Student: The target is a BrnT family toxin from Chloroflexota: MWIEDLIWDDYNTEHIAWHQVERREVEEAVWGDVWFKKGPGKKRYYAYSQTREGRYLFVVLDREYDNYFYVVTARDMDDNDKRLYRRGRRR

The starting antibody Fv, numbered sequentially along each chain, is: VH: QVQLVQSGAEVKKPGASVKVSCKVSGYTDDYRPVHWVRQAPGKGLEWMGGFDTIYGQLIYAQKFQGRVTMTEDTSTDTAYMELSSLRSEDTAVYYCATIQNLRSEFPSLSPWGRGTLVTVSS VL: QSALTQPPSASGSPGQSVTISCTGTSSNIKNYIPVSWYQQHPGKAPKLMIYEMYRRPSGVPDRFSGSKSGNTASLTVSGLQAEDEADYYCSSYDYSTKTLVFGTGTKVTVL

Structure prediction before any mutation:
């Protein structure tokens, strides 16, 4: 599983700002040590990672053409997300 | 363009169950989660439950916990809402609707089905 | 349970503006959670008019606009036309319960 690039528009930049998440933080997390999980449907993936500053991020991605991924949302992990992330990383 | 086609009107007695269908047809991107909303005669809209856009998790409104079951059959693109232990207060038009923007975290409902009138009378 | 309170009615003459408020009564509704607005004519299904606080679906005229201040969202219908006479509902997402909540509804009359 690999990501060629992230797709950004005014919508998704504004959405993640409501969670107090910046575009830069998502990019740090997604190109760092990330754990991916498949979501519902054909395109949906979850990315569990941390920023350089150690912030636990949950990122929702839709796979588009040529492994470009649209950022649906990004927010802090809740406790359940952190448990899944820690378990998934041991692999 | 997406269309939601609902099953026809039903008349039920108190204590019975009803199962309303909602077929999703036409152009769809990938996954189209369905939500259910009812409206009693002369009253407002009341959300009953649905599948969320992010996790695909089924959530029921607390008022209907234990009486409602919502399912989806992906082979036929049909969603179902079953409400049990019917009372006269359950007389309403039952709408299905789907998410307008699948790339949005917060659900906004569009399009809607035409509604299914369920009448509960003795 | 959370509720969104709307005035029961509002009215205006053709060409005027009407503003409908939608006020949260729950501490679980946060200022950054967007509000949607629905229009419903008698005997018809609701139609989405505004989503994500300010955005209009394709085909919705720009005389429909949304705004928010604190825990109050507003729908403004400018340049009122006879076809705008309908019931209007706000909706918001309750993040704590992950549920949708509809407002109490406002009947708009065009005089």

Tutor: All structures and binding outcomes here are computed, and none has been measured.

Student: How do heavy D30S and E105Y with light E52L affect the bound state?

Tutor: It is predicted to be greatly destabilised. In the starting template, heavy Glu105 hydrogen-bonds to target His19 and Thr73, heavy Asp30 to the target's Lys42 backbone, and light Glu52 grazes target Tyr11. Tyrosine may fit poorly in Glu105's polar site, but the variant cannot be placed reliably.

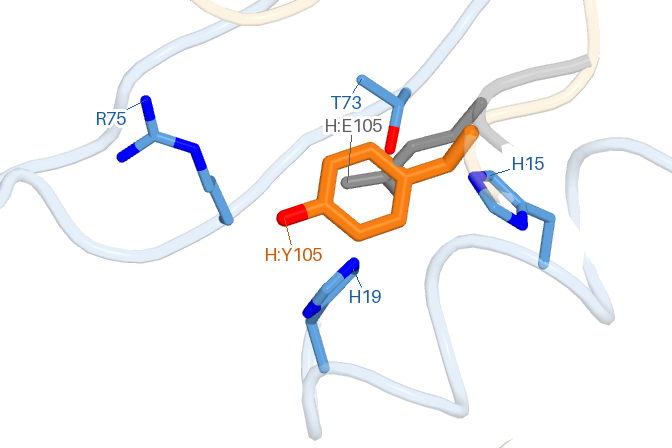
Heavy E105Y by target His15, His19, Thr73 and Arg75, with the old side chain gray, the new orange and target residues blue. Only one of the repeated predictions is pictured each time, with dashes for its possible hydrogen bonds; the discussion ignores those that don't recur across predictions.

Student: Characterise the effect of heavy Y31H, Y55W and E105A.

Tutor: Very unfavourable: predicted binding suffers badly. Heavy Tyr31 normally rests on target Pro40, while heavy Tyr55 lies against target Tyr46 and Phe58 and hydrogen-bonds to Arg75. Tryptophan lacks that hydroxyl, and alanine cannot replace Glu105's side-chain bonds. With no trustworthy structure, these remain possible explanations.

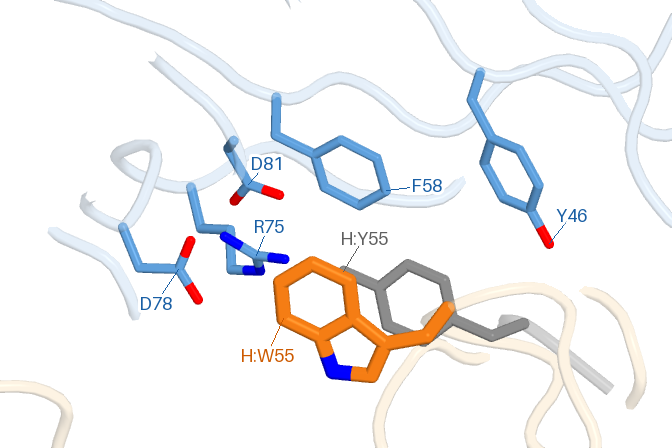
Heavy Y55W near target Tyr46, Phe58 and Arg75.

Student: Are heavy D30T and F106T with light Y51V favourable or unfavourable?

Tutor: Unfavourable, as modelled, and the binding mode is uncertain. Threonine would offer target Trp18 much less surface than heavy Phe106 does, and D30T removes a negative charge beside target Lys42. Light Tyr51, in the framework, has no lasting target contact to lose.

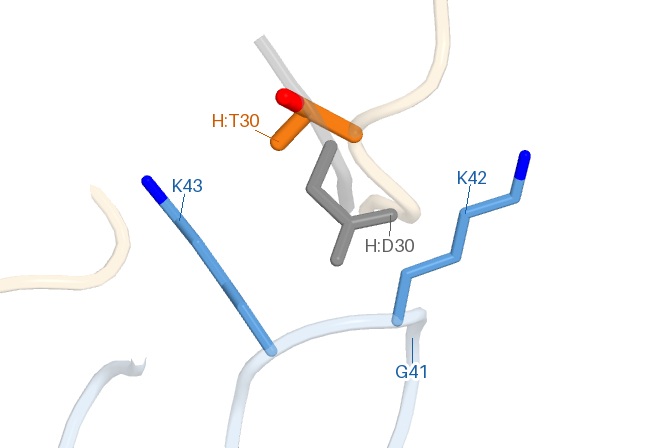
Heavy D30T beside target Gly41, Lys42 and Lys43.

Student: What do light Y32M and R55M do to the bound state?

Tutor: It is predicted to be essentially unaltered, so the template stays. Light Tyr32's contact with target Trp18 and light Arg55's with target Tyr11 disappear, as does heavy Phe106's with Trp18. The contacts don't explain why this costs so little.

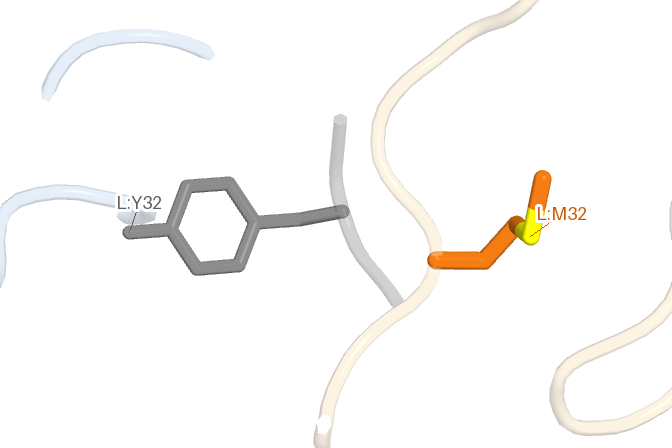
Light Y32M, with the old binder laid onto the new pose and no target residue close enough to draw.

Student: Characterise heavy R103Q with light Y93F.

Tutor: Favourable: predicted binding improves, and this becomes the template. In CDR-H3, Arg103's salt bridge to target Glu64 gives way to hydrogen bonds from glutamine to Asp62 and Glu64. Contact with target Tyr70 remains and extends to Val72, so a neutral donor seems acceptable here. Light residue 93 makes no consistent target contact, but may contribute indirectly.

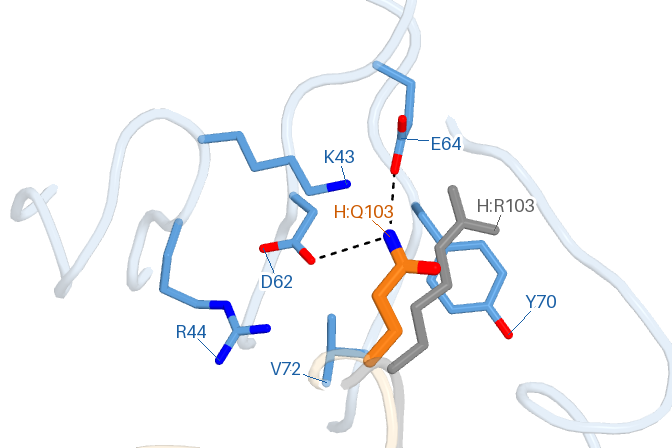
Heavy R103Q among target Asp62, Glu64, Tyr70 and Val72.

Student: Are heavy I54N, Y55K and E105Q favourable?

Tutor: They are predicted to be strongly unfavourable, leaving no dependable structure. Heavy Ile54's backbone binds target Tyr46 in the template. Lysine at heavy 55 would replace the ring on target Phe58 and bring positive charge towards Arg75. E105Q neutralises the carboxylate bonded to target His15, His19 and Thr73.

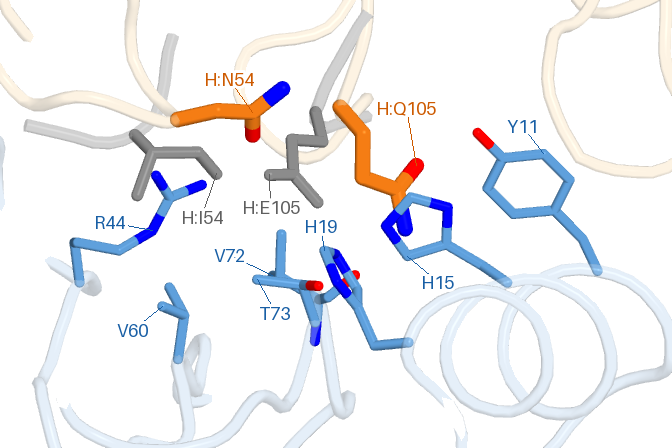
Heavy I54N and E105Q laid onto the earlier design's pose, near target His15, His19, Arg44, Val60 and Thr73.

Student: How does the bound state respond to heavy Y31S and S104G with light Y32K?

Tutor: It is destabilised in the prediction. Heavy Ser31 loses target Pro40, and heavy 104 trades a faint contact with target Val72 for one with Tyr11. Light Tyr32 spans target Glu14, His15 and Trp18, whereas lysine keeps only Trp18. Reduced coverage may contribute, though methionine there was tolerated.

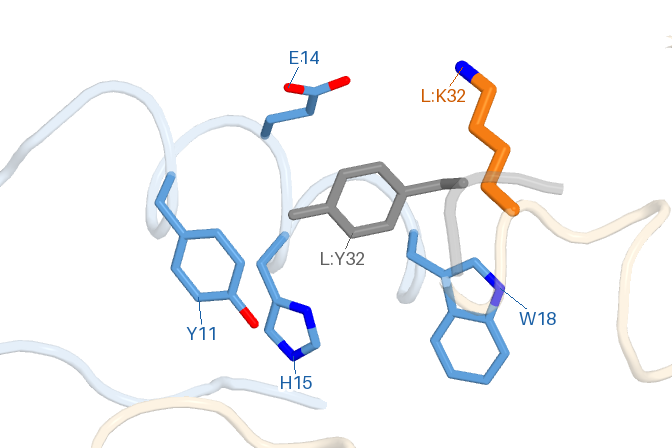
Light Y32K near target Glu14, His15 and Trp18.

Student: Characterise heavy L102P with E105D.

Tutor: Very unfavourable: computed binding falls sharply. The shorter heavy Asp105 keeps target His15 but loses His19 and Thr73. Heavy Pro102 retains the backbone bond to target Arg44, though its rigid ring may distort CDR-H3. Heavy Asp30 also releases target Lys42, while light Glu52 gains a bond to target Tyr11. Neither mutation can be blamed alone.

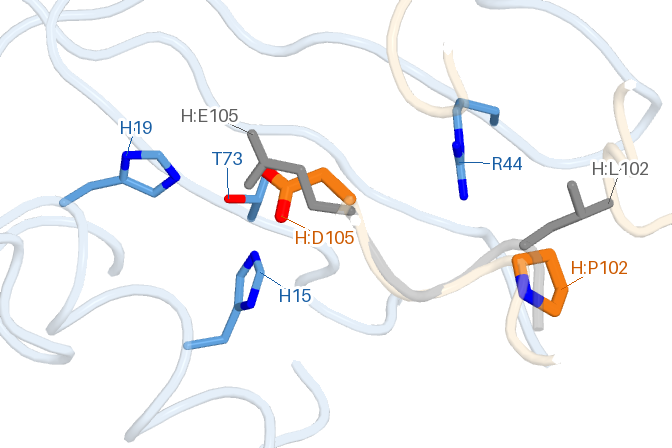
Heavy E105D and L102P by target His15, His19, Arg44 and Thr73.

Student: Are heavy Y31W and L102Q with light E52M favourable or unfavourable?

Tutor: Unfavourable, by prediction. Heavy Trp31 still meets target Pro40, heavy Gln102 keeps the backbone bond to target Arg44, and light Met52 sits more closely against target Tyr11 than glutamate does. These contacts don't account for the decline.

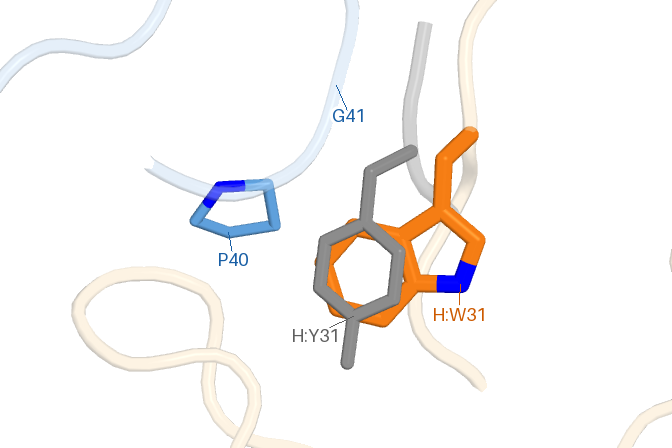
Heavy Y31W beside target Pro40 and Gly41.

Student: How do heavy P33Y, T53D and E105D affect the bound state?

Tutor: It is predicted to be stabilised, and all three enter the template. Heavy Asp105 now bonds to target His15, His19 and Thr73 and adds a salt bridge to Arg75, so aspartate can suit this site when Leu102 is retained. Heavy Asp53 keeps the backbone bond to target Arg44, and heavy Tyr33 makes no regular contact. Elsewhere, heavy Asn101 gains a bond to target Tyr11, while heavy Asp30 and Gln103 lose theirs to target Lys42 and Glu64. The credit belongs to the combination.

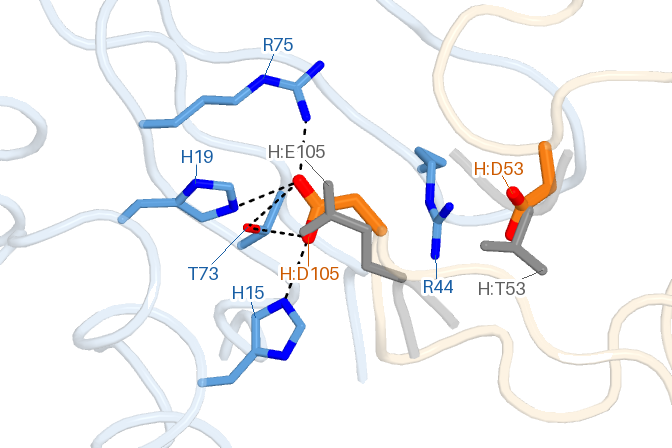
Heavy E105D and T53D by target His15, His19, Arg44, Thr73 and Arg75.

Student: Characterise heavy G56V with light E52W.

Tutor: Very unfavourable: modelled binding suffers greatly. Light Trp52 covers target Tyr11, His15 and Trp18 but gives up glutamate's hydrogen bond to Tyr11. Heavy Gly56 only brushes target Pro40, whereas valine presses against Tyr46, and CDR-H2 seems to slip. Heavy Asp53's backbone switches from target Arg44 to Tyr46, heavy Ile54 loses its backbone bond, and heavy Tyr55 leaves target Phe58.

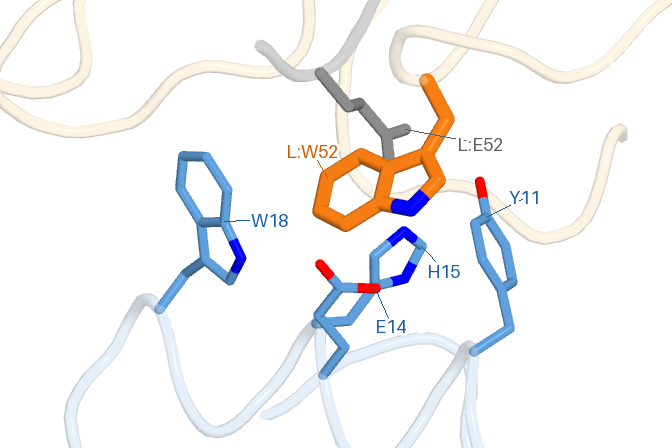
Light E52W against target Tyr11, His15 and Trp18.

Student: Is heavy F106M with light Y32D and E52D favourable?

Tutor: It is predicted to be unfavourable. Heavy Phe106 lies across target His15, Trp18 and His19, and methionine holds none of them. Light Asp32 only skims target Trp18, although light Asp52 preserves the bond to target Tyr11. This ring-rich helix plausibly prefers flat aromatic partners.

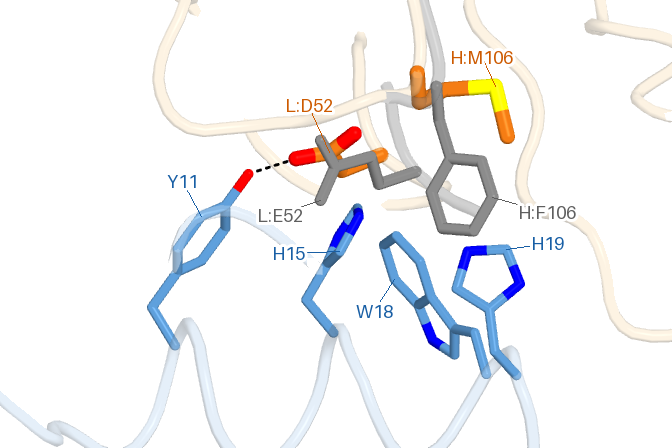
Light E52D and heavy F106M by target Tyr11, His15, Trp18 and His19.

Student: What happens to the bound state with heavy Y33P and Q103R plus light Y95S?

Tutor: It looks unaltered in the prediction, so nothing carries forward. Heavy Arg103 forms salt bridges with target Asp62 and Glu64 but approaches the positive Lys43. Light Ser95 loses tyrosine's contacts with target His19 and Arg75, and heavy 33 still contributes none. Gains and losses may cancel.

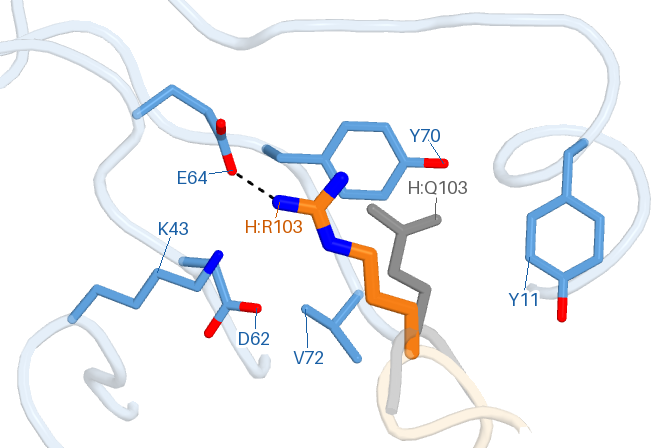
Heavy Q103R among target Lys43, Asp62, Glu64 and Tyr70.

Student: Characterise heavy Y31D and Q103R with light R55Y.

Tutor: Favourable: predicted binding improves, giving a new template. Heavy Arg103 keeps target Tyr70 and bridges to Glu64, this time without the close approach to Lys43. Light Tyr55 stays against target Tyr11 and replaces arginine's salt bridge to Glu14 with a hydrogen bond. Light Glu52 gains a bond to target His15. Heavy Asp31 just reaches target Gly41, where the tyrosine had already lost its hold. No mutation is isolated as the cause.

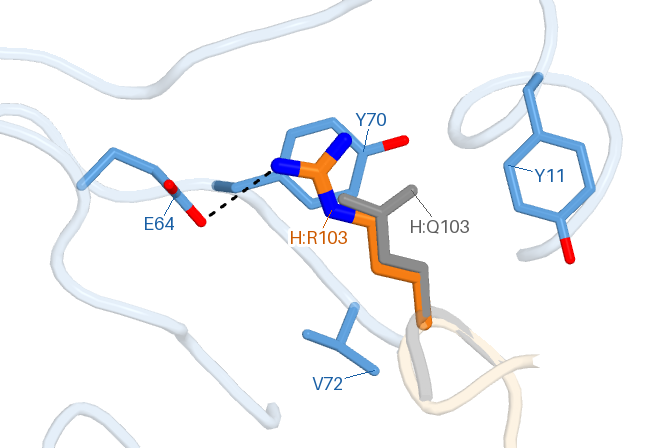
Heavy Q103R near target Glu64, Tyr70 and Val72.

Student: Are heavy Y55L with light E52L and Y55R favourable or unfavourable?

Tutor: Unfavourable, as computed. Heavy Leu55 touches target Tyr46 and Phe58 but cannot make tyrosine's hydrogen bonds to Arg75 and Asp81. Light Leu52 likewise forfeits bonds to target Tyr11 and His15. Light Arg55 restores the salt bridge to target Glu14, but that apparently cannot compensate.

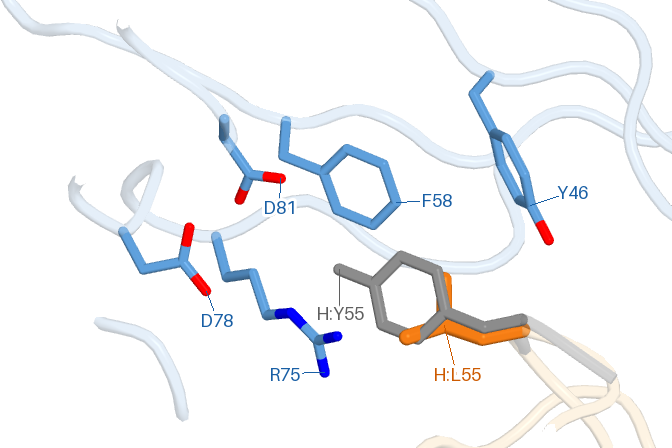
Heavy Y55L by target Tyr46, Phe58, Arg75 and Asp81.

Student: How do heavy D53S and G56S with light Y32D affect the bound state?

Tutor: It is predicted to be destabilised. Heavy Ser53 keeps the backbone bond to target Arg44, and heavy Ser56 settles against target Pro40, but heavy Ile54 loses target Phe58. Light Asp32 retains target Trp18 and hydrogen-bonds to Gln20, while heavy Arg103 gains target Asp62 but nears Lys43. As with valine, a side chain at heavy 56 may disturb CDR-H2, though the cause is unclear.

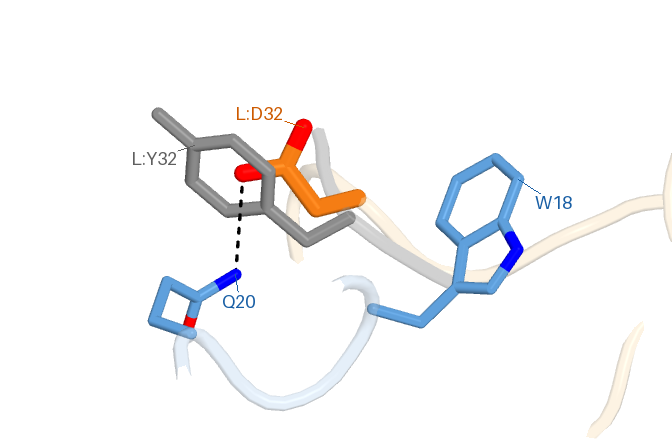
Light Y32D beside target Trp18 and Gln20.

Student: Characterise heavy Q100F with light Y95F and T99S.

Tutor: Neutral: predicted binding is about the same, and the template stays. Light Phe95 meets target His19 and Arg75 as tyrosine does, suggesting the hydroxyl is dispensable. Heavy 100 and light 99 have no sustained target contact before or after.

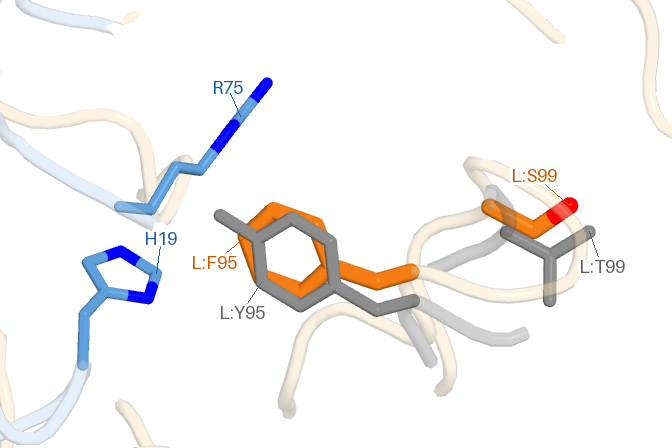
Light Y95F and T99S near target His19 and Arg75.

Student: Which design is best overall?

Tutor: The current template, predicted to bind far better than the start, with a confidently modelled interface. It carries heavy Y31D, P33Y, T53D and E105D and light R55Y and Y93F, with heavy 103 back at arginine.

Its sequence is: VH: QVQLVQSGAEVKKPGASVKVSCKVSGYTDDDRYVHWVRQAPGKGLEWMGGFDDIYGQLIYAQKFQGRVTMTEDTSTDTAYMELSSLRSEDTAVYYCATIQNLRSDFPSLSPWGRGTLVTVSS VL: QSALTQPPSASGSPGQSVTISCTGTSSNIKNYIPVSWYQQHPGKAPKLMIYEMYYRPSGVPDRFSGSKSGNTASLTVSGLQAEDEADYYCSSFDYSTKTLVFGTGTKVTVL

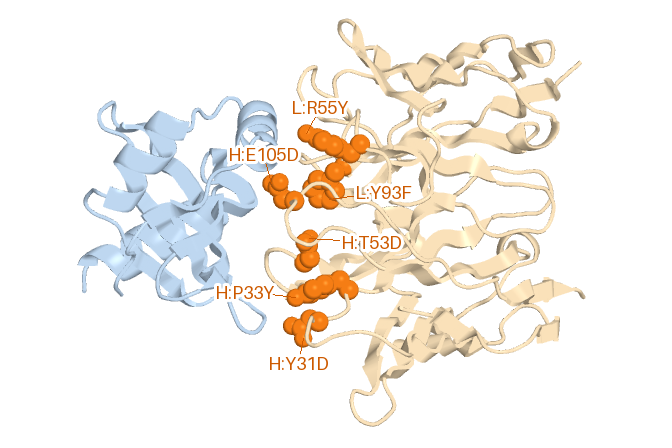
The final complex, with the target pale blue, the binder pale orange and side chains differing from the start as orange spheres.

Student: What does this target want from a binder?

Tutor: The predictions favour a carboxylate at heavy 105, facing target His15, His19 and Thr73. Along the target's strands, they favour backbone bonds from heavy 53 and 102 to Arg44 and from heavy 54 to Tyr46. Heavy 55 suits tyrosine, with its ring on target Phe58 and hydrogen bonds to Arg75 and Asp81. Heavy 103 accepts arginine or glutamine beside target Glu64 and Tyr70.

On the target's helix, they favour aromatics at heavy 106 and light 32 around Trp18, and glutamate at light 52 bonding to Tyr11 and His15. Light Tyr55 fits against target Tyr11 and Glu14, while light 95 looks more tolerant.

They argue against removing the charge at heavy 105, proline at heavy 102, side chains at heavy 56, and hydrophobic replacements at light 52. Because mutations always come in groups, each of these preferences is an inference.